Side-chain changes in a minibinder against an Azospirillum CheW-like protein

The target was a CheW-like domain-containing protein from Azospirillum.

Target sequence: MHEYESGERVGRYLVLIDVDGRLHALSSNAIQGVSQDDADPGECILALNGGRFLRLPVPFGQALDWLR

Starting binder sequence: PPSEEEIRRIIEDAFAKIRAGKMLAEPVKISKIRKSELKKVGEVVAKALREQGVEPVVEYLPQLIRFIMRDSDGRLIKVYLMRNGLSFSVIN

A model of the two together, with the target as the first chain:
């Protein structure tokens, strides 16, 4: 059985695991941006379409690397 | 999976940086952990954290284990054990 990892690409989807340990598969056009959390720089906030947000257990720079 | 010695070294190094007021710029990469191994490695992480003088609250989540603790200065520290890395979050 395949075990997905944060940063893995599956077709047009990017796989991410949030701070609550949930898996997400997101297409690039579903992602509006990423914000650094200055109060907690070890985490960052991913803005999605429809005003939804995910918090990621990685710094902003790691999230940018995955989005590249 | 990572060895107990590797985990201890990573935790020691991270806490030395935290005490020095430094931030980890990215997760510390570790040998990939199978989902079935995650709890066992999590117990090793908890032990290493206790060796640093903190008492973690351990939360078992679907794809990771989250450790929440306070250091002697009252800072909130979160550690995320992912299958391929250890990530550290510090809130002053």
């Amino acid at each position: 059985m395949h075990e997905y990892e944060s940063g893995e690409r599956v077709g047009r989807y990017l796989v991410l695991i949030d701070v609550d340990g949930r898996l997400h598969a997101l297409s690039s056009n579903a992602i509006q941006g990423v914000s650094q959390d200055d109060a907690d720089p070890g985490e960052c906030i991913l803005a999605l379409n429809g005003g939804r947000f995910l918090r990621l257990p990685v710094p902003f720079g790691q999230a940018l690397d995955w989005l590249r | 999976p990572p060895s107990e010695e590797e985990i201890r070294r990573i935790i020691e190094d991270a806490f030395a940086k935290i005490r020095a007021g430094k931030m980890l710029a990215e997760p510390v990469k570790i040998s990939k952990i199978r989902k079935s191994e995650l709890k066992k490695v999590g117990e090793v992480v908890a032990k290493a954290l206790r060796e640093q003088g903190v008492e973690p609250v351990v939360e078992y989540l679907p794809q990771l284990i989250r450790f929440i603790m306070r250091d002697s200065d009252g800072r909130l520290i979160k550690v995320y054990l992912m299958r391929n890395g250890l990530s550290f979050s510090v809130i002053n």

All structures and effects on binding described here were predicted by computation, not measured.

The first candidate, Ser87→Gly, was predicted to leave the binder about as potent as the starting sequence, which remained the working design. In the binder's fifth strand, serine had hydrogen-bonded to the backbone of target Pro57, whereas glycine only grazed that residue. The bond therefore seemed dispensable.

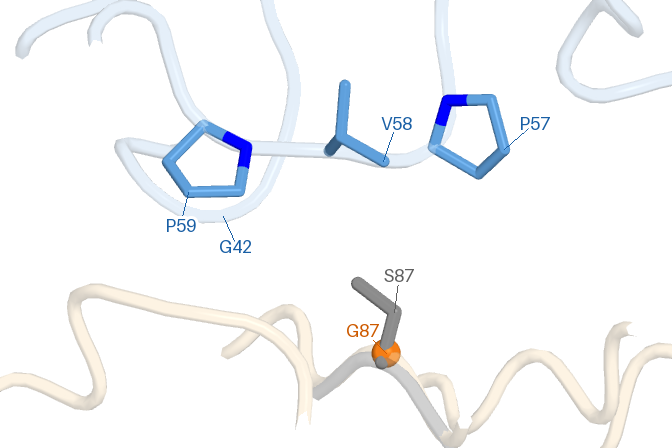
Ser87→Gly near target Pro57, Val58 and Pro59, with the old side chain in gray, the new residue in orange and target residues in blue. Only one of the repeated predictions is pictured each time, with dashes for its possible hydrogen bonds; only those that persist from model to model count as bonds in the text.

For Lys32→Tyr + Tyr80→Ile, the computed result was far worse than for the working design. The binder's loop residue Lys32 had formed a salt bridge with target Glu5, while Tyr80, in its fourth strand, had lain against target Val19, Glu43 and Pro57 and hydrogen-bonded to Glu43. The candidate could not be placed reliably on the target, and neither change could be blamed separately.

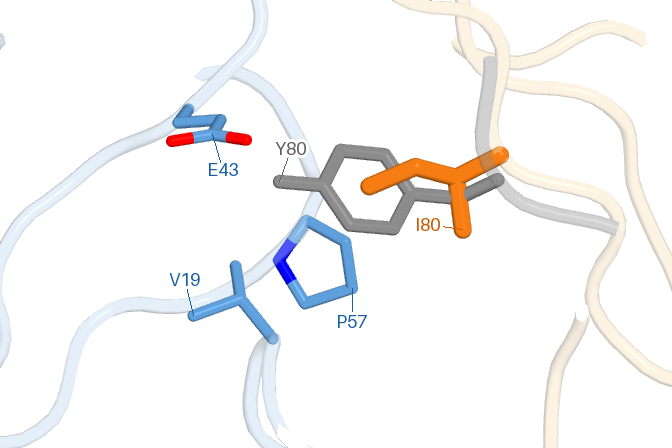
Tyr80→Ile with target Val19, Glu43 and Pro57.

Carrying Ile91→Leu, the binder was expected to bind like the working design. This fifth-strand side chain shifted its contact from target Asp40 to the neighboring Ala39. One aliphatic residue apparently served as well as the other, and isoleucine stayed.

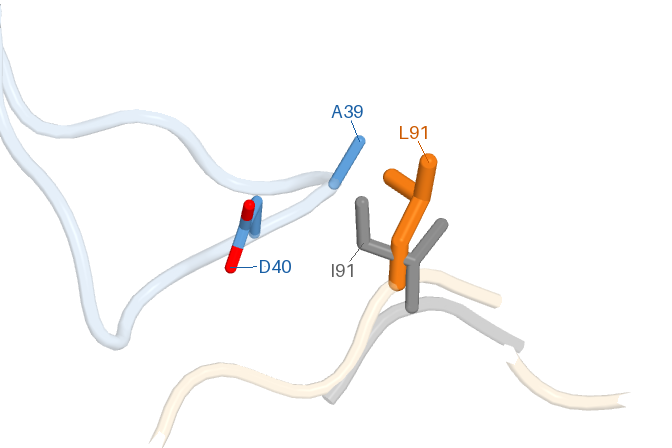
Ile91→Leu beside target Ala39 and Asp40.

The binder with Leu61→Pro underperformed the working design in the prediction. Both residues rested against target Asp20, so the contacts did not explain the loss. Proline lacks a backbone amide hydrogen and often distorts a sheet, which may have mattered in the binder's second strand.

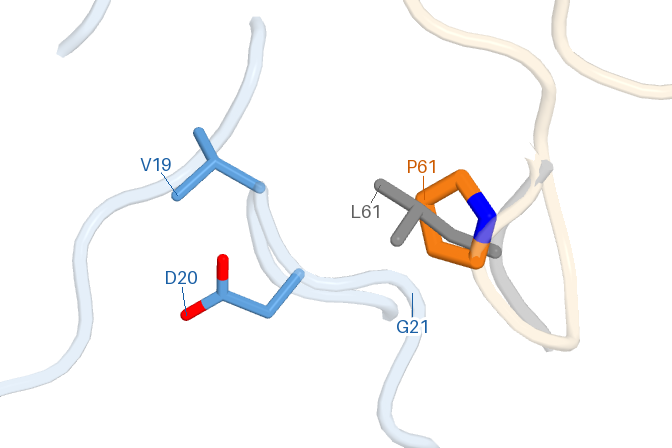
Leu61→Pro near target Val19, Asp20 and Gly21.

The modelled binding of the Arg66→Thr candidate was far weaker than that of the working design. From the binder's third strand, arginine had reached a target loop, making a salt bridge with Asp20 and a hydrogen bond to the Val19 backbone. The short, neutral threonine made no lasting contact, and binder Pro62 and Gln63 also lost hold of target Gly21. New contacts elsewhere did not compensate, suggesting that arginine's reach and charge helped secure this loop.

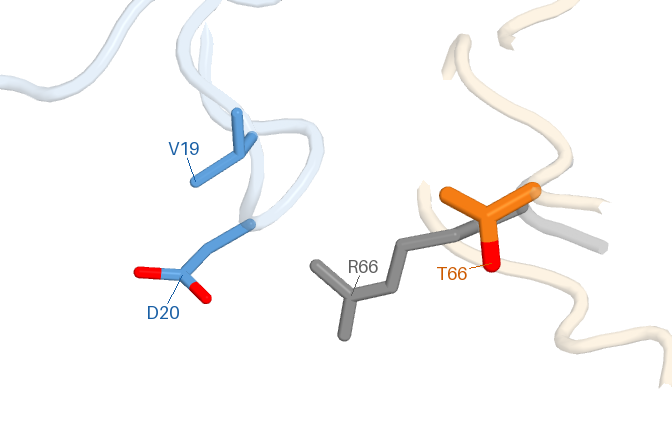
Arg66→Thr with target Val19 and Asp20.

Leu64→Thr + Ser89→Gln was predicted to make the binder much less potent than the working design. Leu64, in the binder's third strand, had sat against target Gly21, and Ser89, in its fifth, had hydrogen-bonded to target Asp40 and touched Glu43. No dependable bound arrangement emerged. Lost hydrophobic surface or crowding by the longer glutamine could each have been responsible.

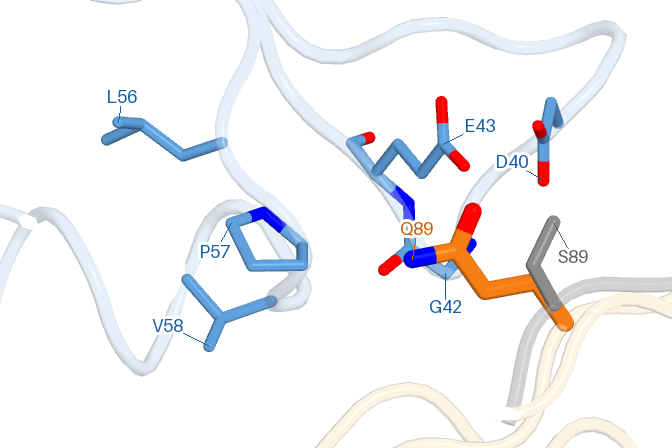
Ser89→Gln laid onto the earlier design's pose, near target Asp40, Glu43 and Pro57.

With Met23→Trp + Tyr80→Glu, the computed comparison with the working design came out far worse. The binder's loop residue Met23 had touched target Pro41, but the candidate's placement was too uncertain to show new contacts. Glutamate would have removed the aromatic ring and put a negative charge beside target Glu43, a plausible penalty, although the bulky tryptophan could also have contributed.

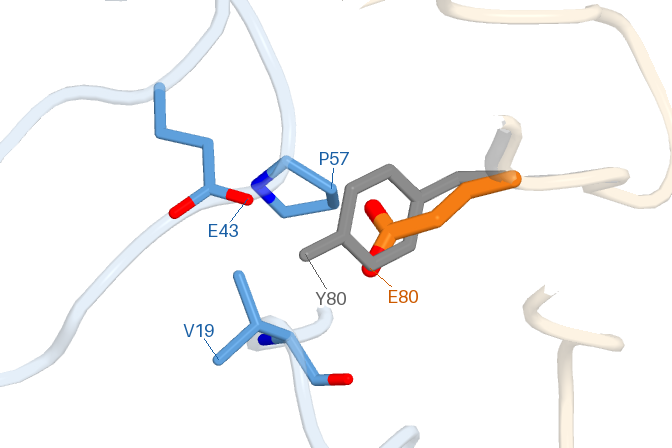
Tyr80→Glu laid onto the earlier design's pose, with target Val19, Glu43 and Pro57.

Carrying Leu64→Tyr, the binder was expected to bind far worse than the working design. Tyrosine kept the contact with target Gly21, added others with Ile17 and Pro57, and hydrogen-bonded to the Ile17 backbone. Elsewhere, binder Lys32 lost its packing against target Glu5, and binder Glu26 approached the like-charged target Asp65. These shifts did not readily explain so large a loss. The ring may have been too big for the site, and its extra contacts were no guarantee of a better fit.

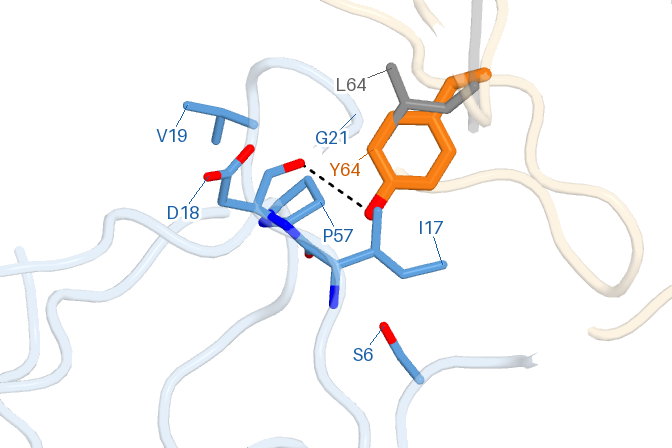
Leu64→Tyr among target Ile17, Val19, Gly21 and Pro57.

The binder with Lys35→Leu was predicted to outbind the working design, and took its place. This position in the binder's second helix kept its backbone hydrogen bond to target Glu3, and leucine now also nestled against that residue. The added packing probably helped, since even glutamate has a nonpolar stretch of side chain. The gain came although binder Glu26 again lay near target Asp65.

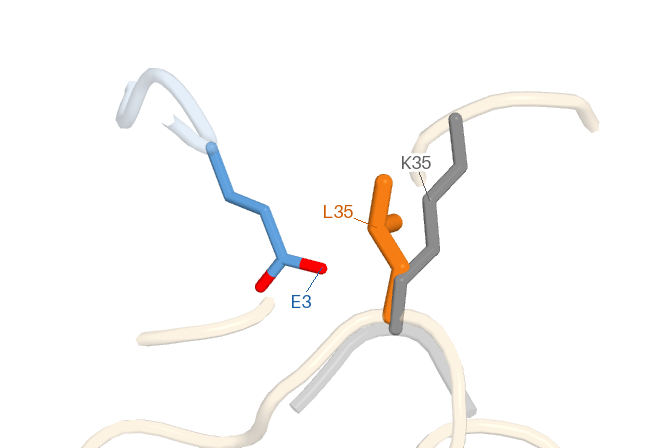
Lys35→Leu beside target Glu3.

The modelled binding of the Arg34→Lys + Asn84→Asp candidate was on par with that of the new working design, and the pair was not kept. Both were binder loop positions. Either basic residue at 34 only brushed target Glu3. At 84, packing against target Glu5 gave way to a close approach of like charges, perhaps offset by binder Glu26 no longer lying near target Asp65.

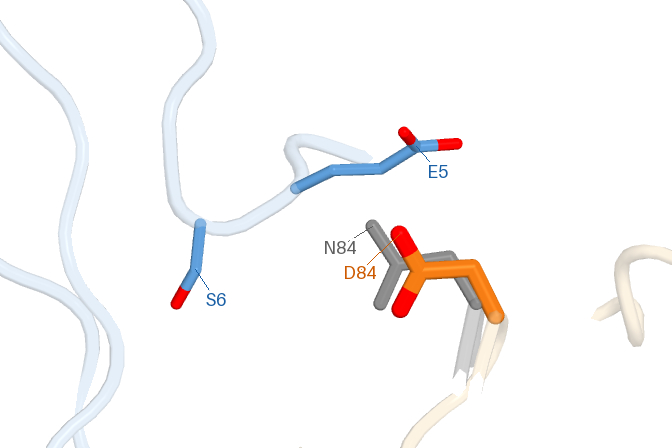
Asn84→Asp near target Glu5 and Ser6.

Lys78→His + Tyr80→Phe was predicted to render the binder far less potent than the working design. Lys78, in the binder's fourth strand, had formed salt bridges with target Asp40 and Glu43. Histidine is shorter and mostly neutral, and phenylalanine lacks the hydroxyl that had bonded to Glu43. The candidate had no trustworthy bound structure, but a weakened polar grip on this acidic patch, through either change or both, was a likely cause.

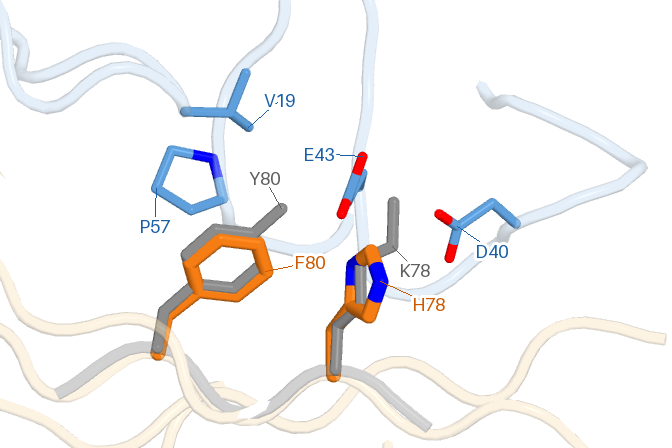
Lys78→His + Tyr80→Phe with target Val19, Asp40, Glu43 and Pro57.

For Gln63→Asn, the computed result was about equivalent to the working design, which stayed as it was. The shorter amide in this binder loop still lay against target Ile17 and Leu23, and the residue still hydrogen-bonded to the Gly21 backbone, apparently preserving what mattered.

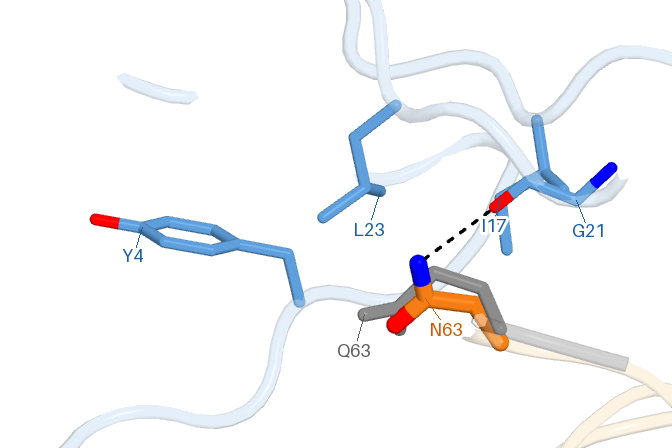
Gln63→Asn near target Ile17, Gly21 and Leu23.

Carrying Lys32→Pro, the binder was expected to bind much like the working design, so lysine was retained. Proline still touched target Glu5 but could not form the salt bridge, and binder Met23 lost contact with target Pro41. The bridge thus seemed to contribute little, which cast more suspicion on Tyr80→Ile in the earlier pair.

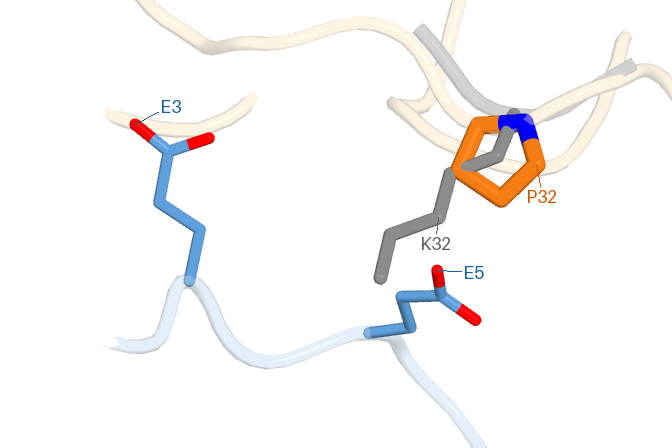
Lys32→Pro beside target Glu3 and Glu5.

The binder with Arg83→His roughly matched the working design in the prediction and was not adopted. From a binder loop, arginine had made a salt bridge with target Glu3 and hydrogen bonds to the Glu3 and Tyr4 backbones. Histidine merely skimmed this region, and binder Leu35 lost its packing against target Glu3. Why these losses cost so little was unclear, though polar contacts with a potentially mobile chain end can be worth less than they look.

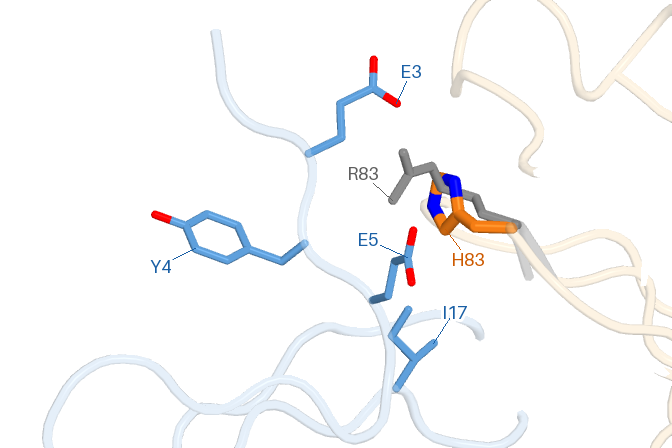
Arg83→His with target Glu3, Tyr4, Glu5 and Ile17.

The modelled binding of the Leu24→Lys candidate was stronger than that of the working design, and the change was carried forward alongside Leu35. In this binder loop, leucine had scarcely reached target Pro59, and lysine scarcely reached Pro41, so the benefit was probably indirect. Binder Ala25 now settled against both target prolines, binder Leu64 met target Val19, and binder Glu26 no longer lay near target Asp65. In exchange, binder Met23 and Pro27 lost contact with target Pro41 and Val58, respectively.

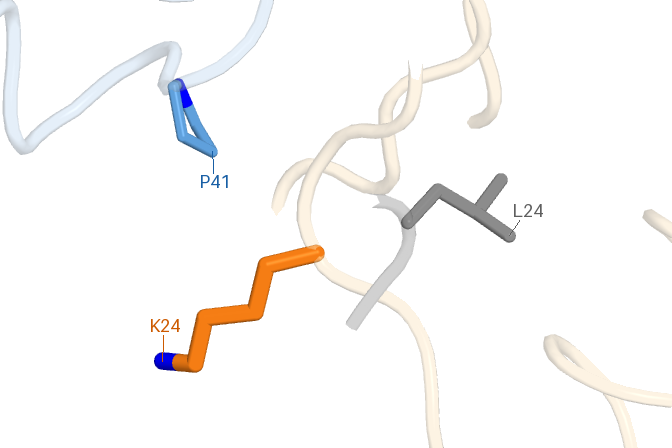
Leu24→Lys near target Pro41, with the old binder laid onto the new pose.

Ala25→Ile + Asn84→His was predicted to leave the binder about as potent as the working design, and was set aside. In the binder's first strand, isoleucine lost alanine's close fit to target Pro41 and Pro59. Histidine kept contact with target Glu5 and replaced a hydrogen bond to the Ser6 backbone with packing. Binder Met23 and Lys24 took up contact with target Pro41, among other gains and losses that seemed to cancel.

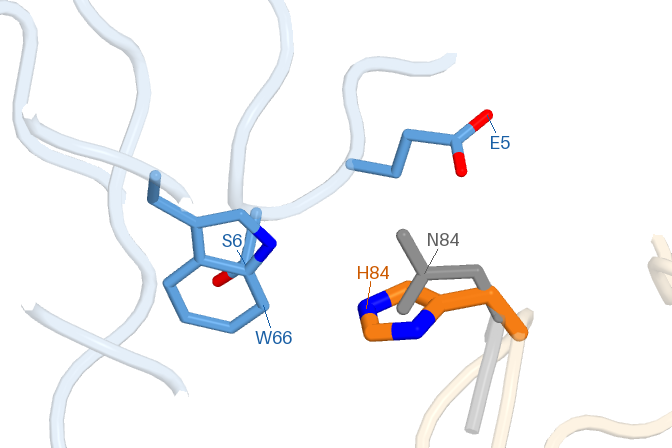
Asn84→His with target Glu5, Ser6 and Trp66.

For Ile91→Arg, the computed result was far worse than for the working design. Although isoleucine had rested on the acidic target Asp40, arginine formed no salt bridge there and only grazed Ala39. Despite some gains elsewhere, binder Ala25 lost contact with target Pro41, and binder Leu64 with target Ile17 and Val19. Given the tolerance for leucine, this position appeared to favor aliphatic packing over a long, charged side chain.

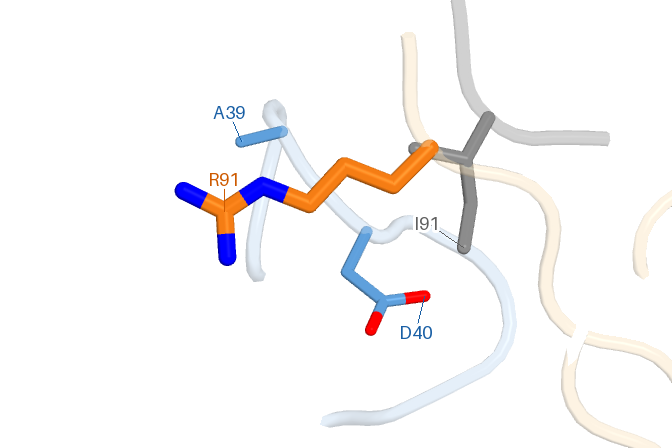
Ile91→Arg beside target Ala39 and Asp40.

Carrying Pro27→Phe + Gln63→Asn, the binder was expected to bind better than the working design, and both changes were kept. In the binder's first strand, proline had touched target Pro59 and Gln62. Phenylalanine lay against target Val58 and the helical residues Gln62 and Trp66, a surface suited to an aromatic ring. Binder Asn63 maintained contact with target Gly21 and Leu23, while binder Ser87 and Ser89 regained hydrogen bonds to target Pro57 and Asp40. Because Gln63→Asn alone had been neutral in an earlier design, phenylalanine was the likelier source of the gain, though it was never tried alone.

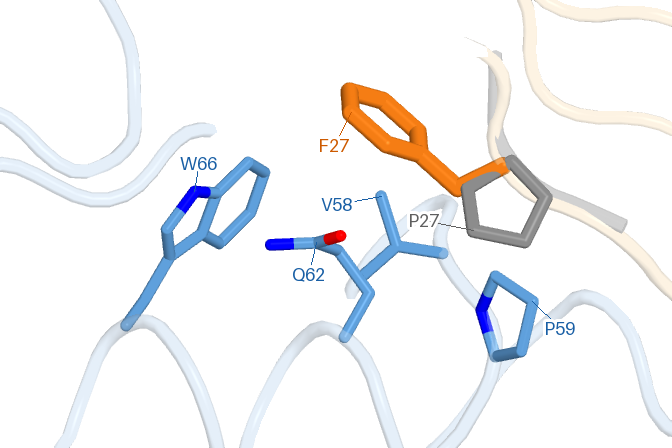
Pro27→Phe among target Val58, Pro59, Gln62 and Trp66.

The best design overall carried Leu24→Lys + Pro27→Phe + Lys35→Leu + Gln63→Asn. It was predicted to bind far better than the starting binder, with a confidently modelled interface.

Final binder sequence: PPSEEEIRRIIEDAFAKIRAGKMKAEFVKISKIRLSELKKVGEVVAKALREQGVEPVVEYLPNLIRFIMRDSDGRLIKVYLMRNGLSFSVIN

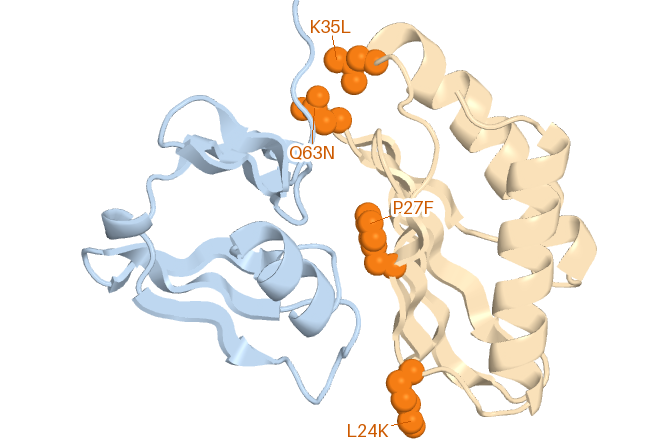
The whole final complex, with the target in pale blue, the binder in pale orange and side chains that differ from the start as orange spheres.

Taken together, the predictions favored a binder whose strands met the target's acidic loops with well-placed polar groups. These were a long, basic Arg66 at target Val19 and Asp20, a positive Lys78 at target Asp40 and Glu43, and Tyr80, with its ring against target Val19 and Pro57 and a hydrogen bond to Glu43. The evidence for Lys78 and Tyr80 came only from paired changes. Around this core, the predictions favored binder leucines at 35, 61 and 64, isoleucine or leucine at 91, lysine at 24, and probably an aromatic ring at 27 facing target Val58 and Trp66.

The predictions disfavored a short, neutral residue at binder position 66, proline at 61, tyrosine at 64, arginine at 91, and every pair that replaced Tyr80, as well as Leu64→Thr + Ser89→Gln. Binder positions 32, 34, 63, 83, 84 and 87 tolerated the changes tried, and salt bridges to the target's N-terminal glutamates appeared far less important to preserve than the contacts of the binder's third and fourth strands.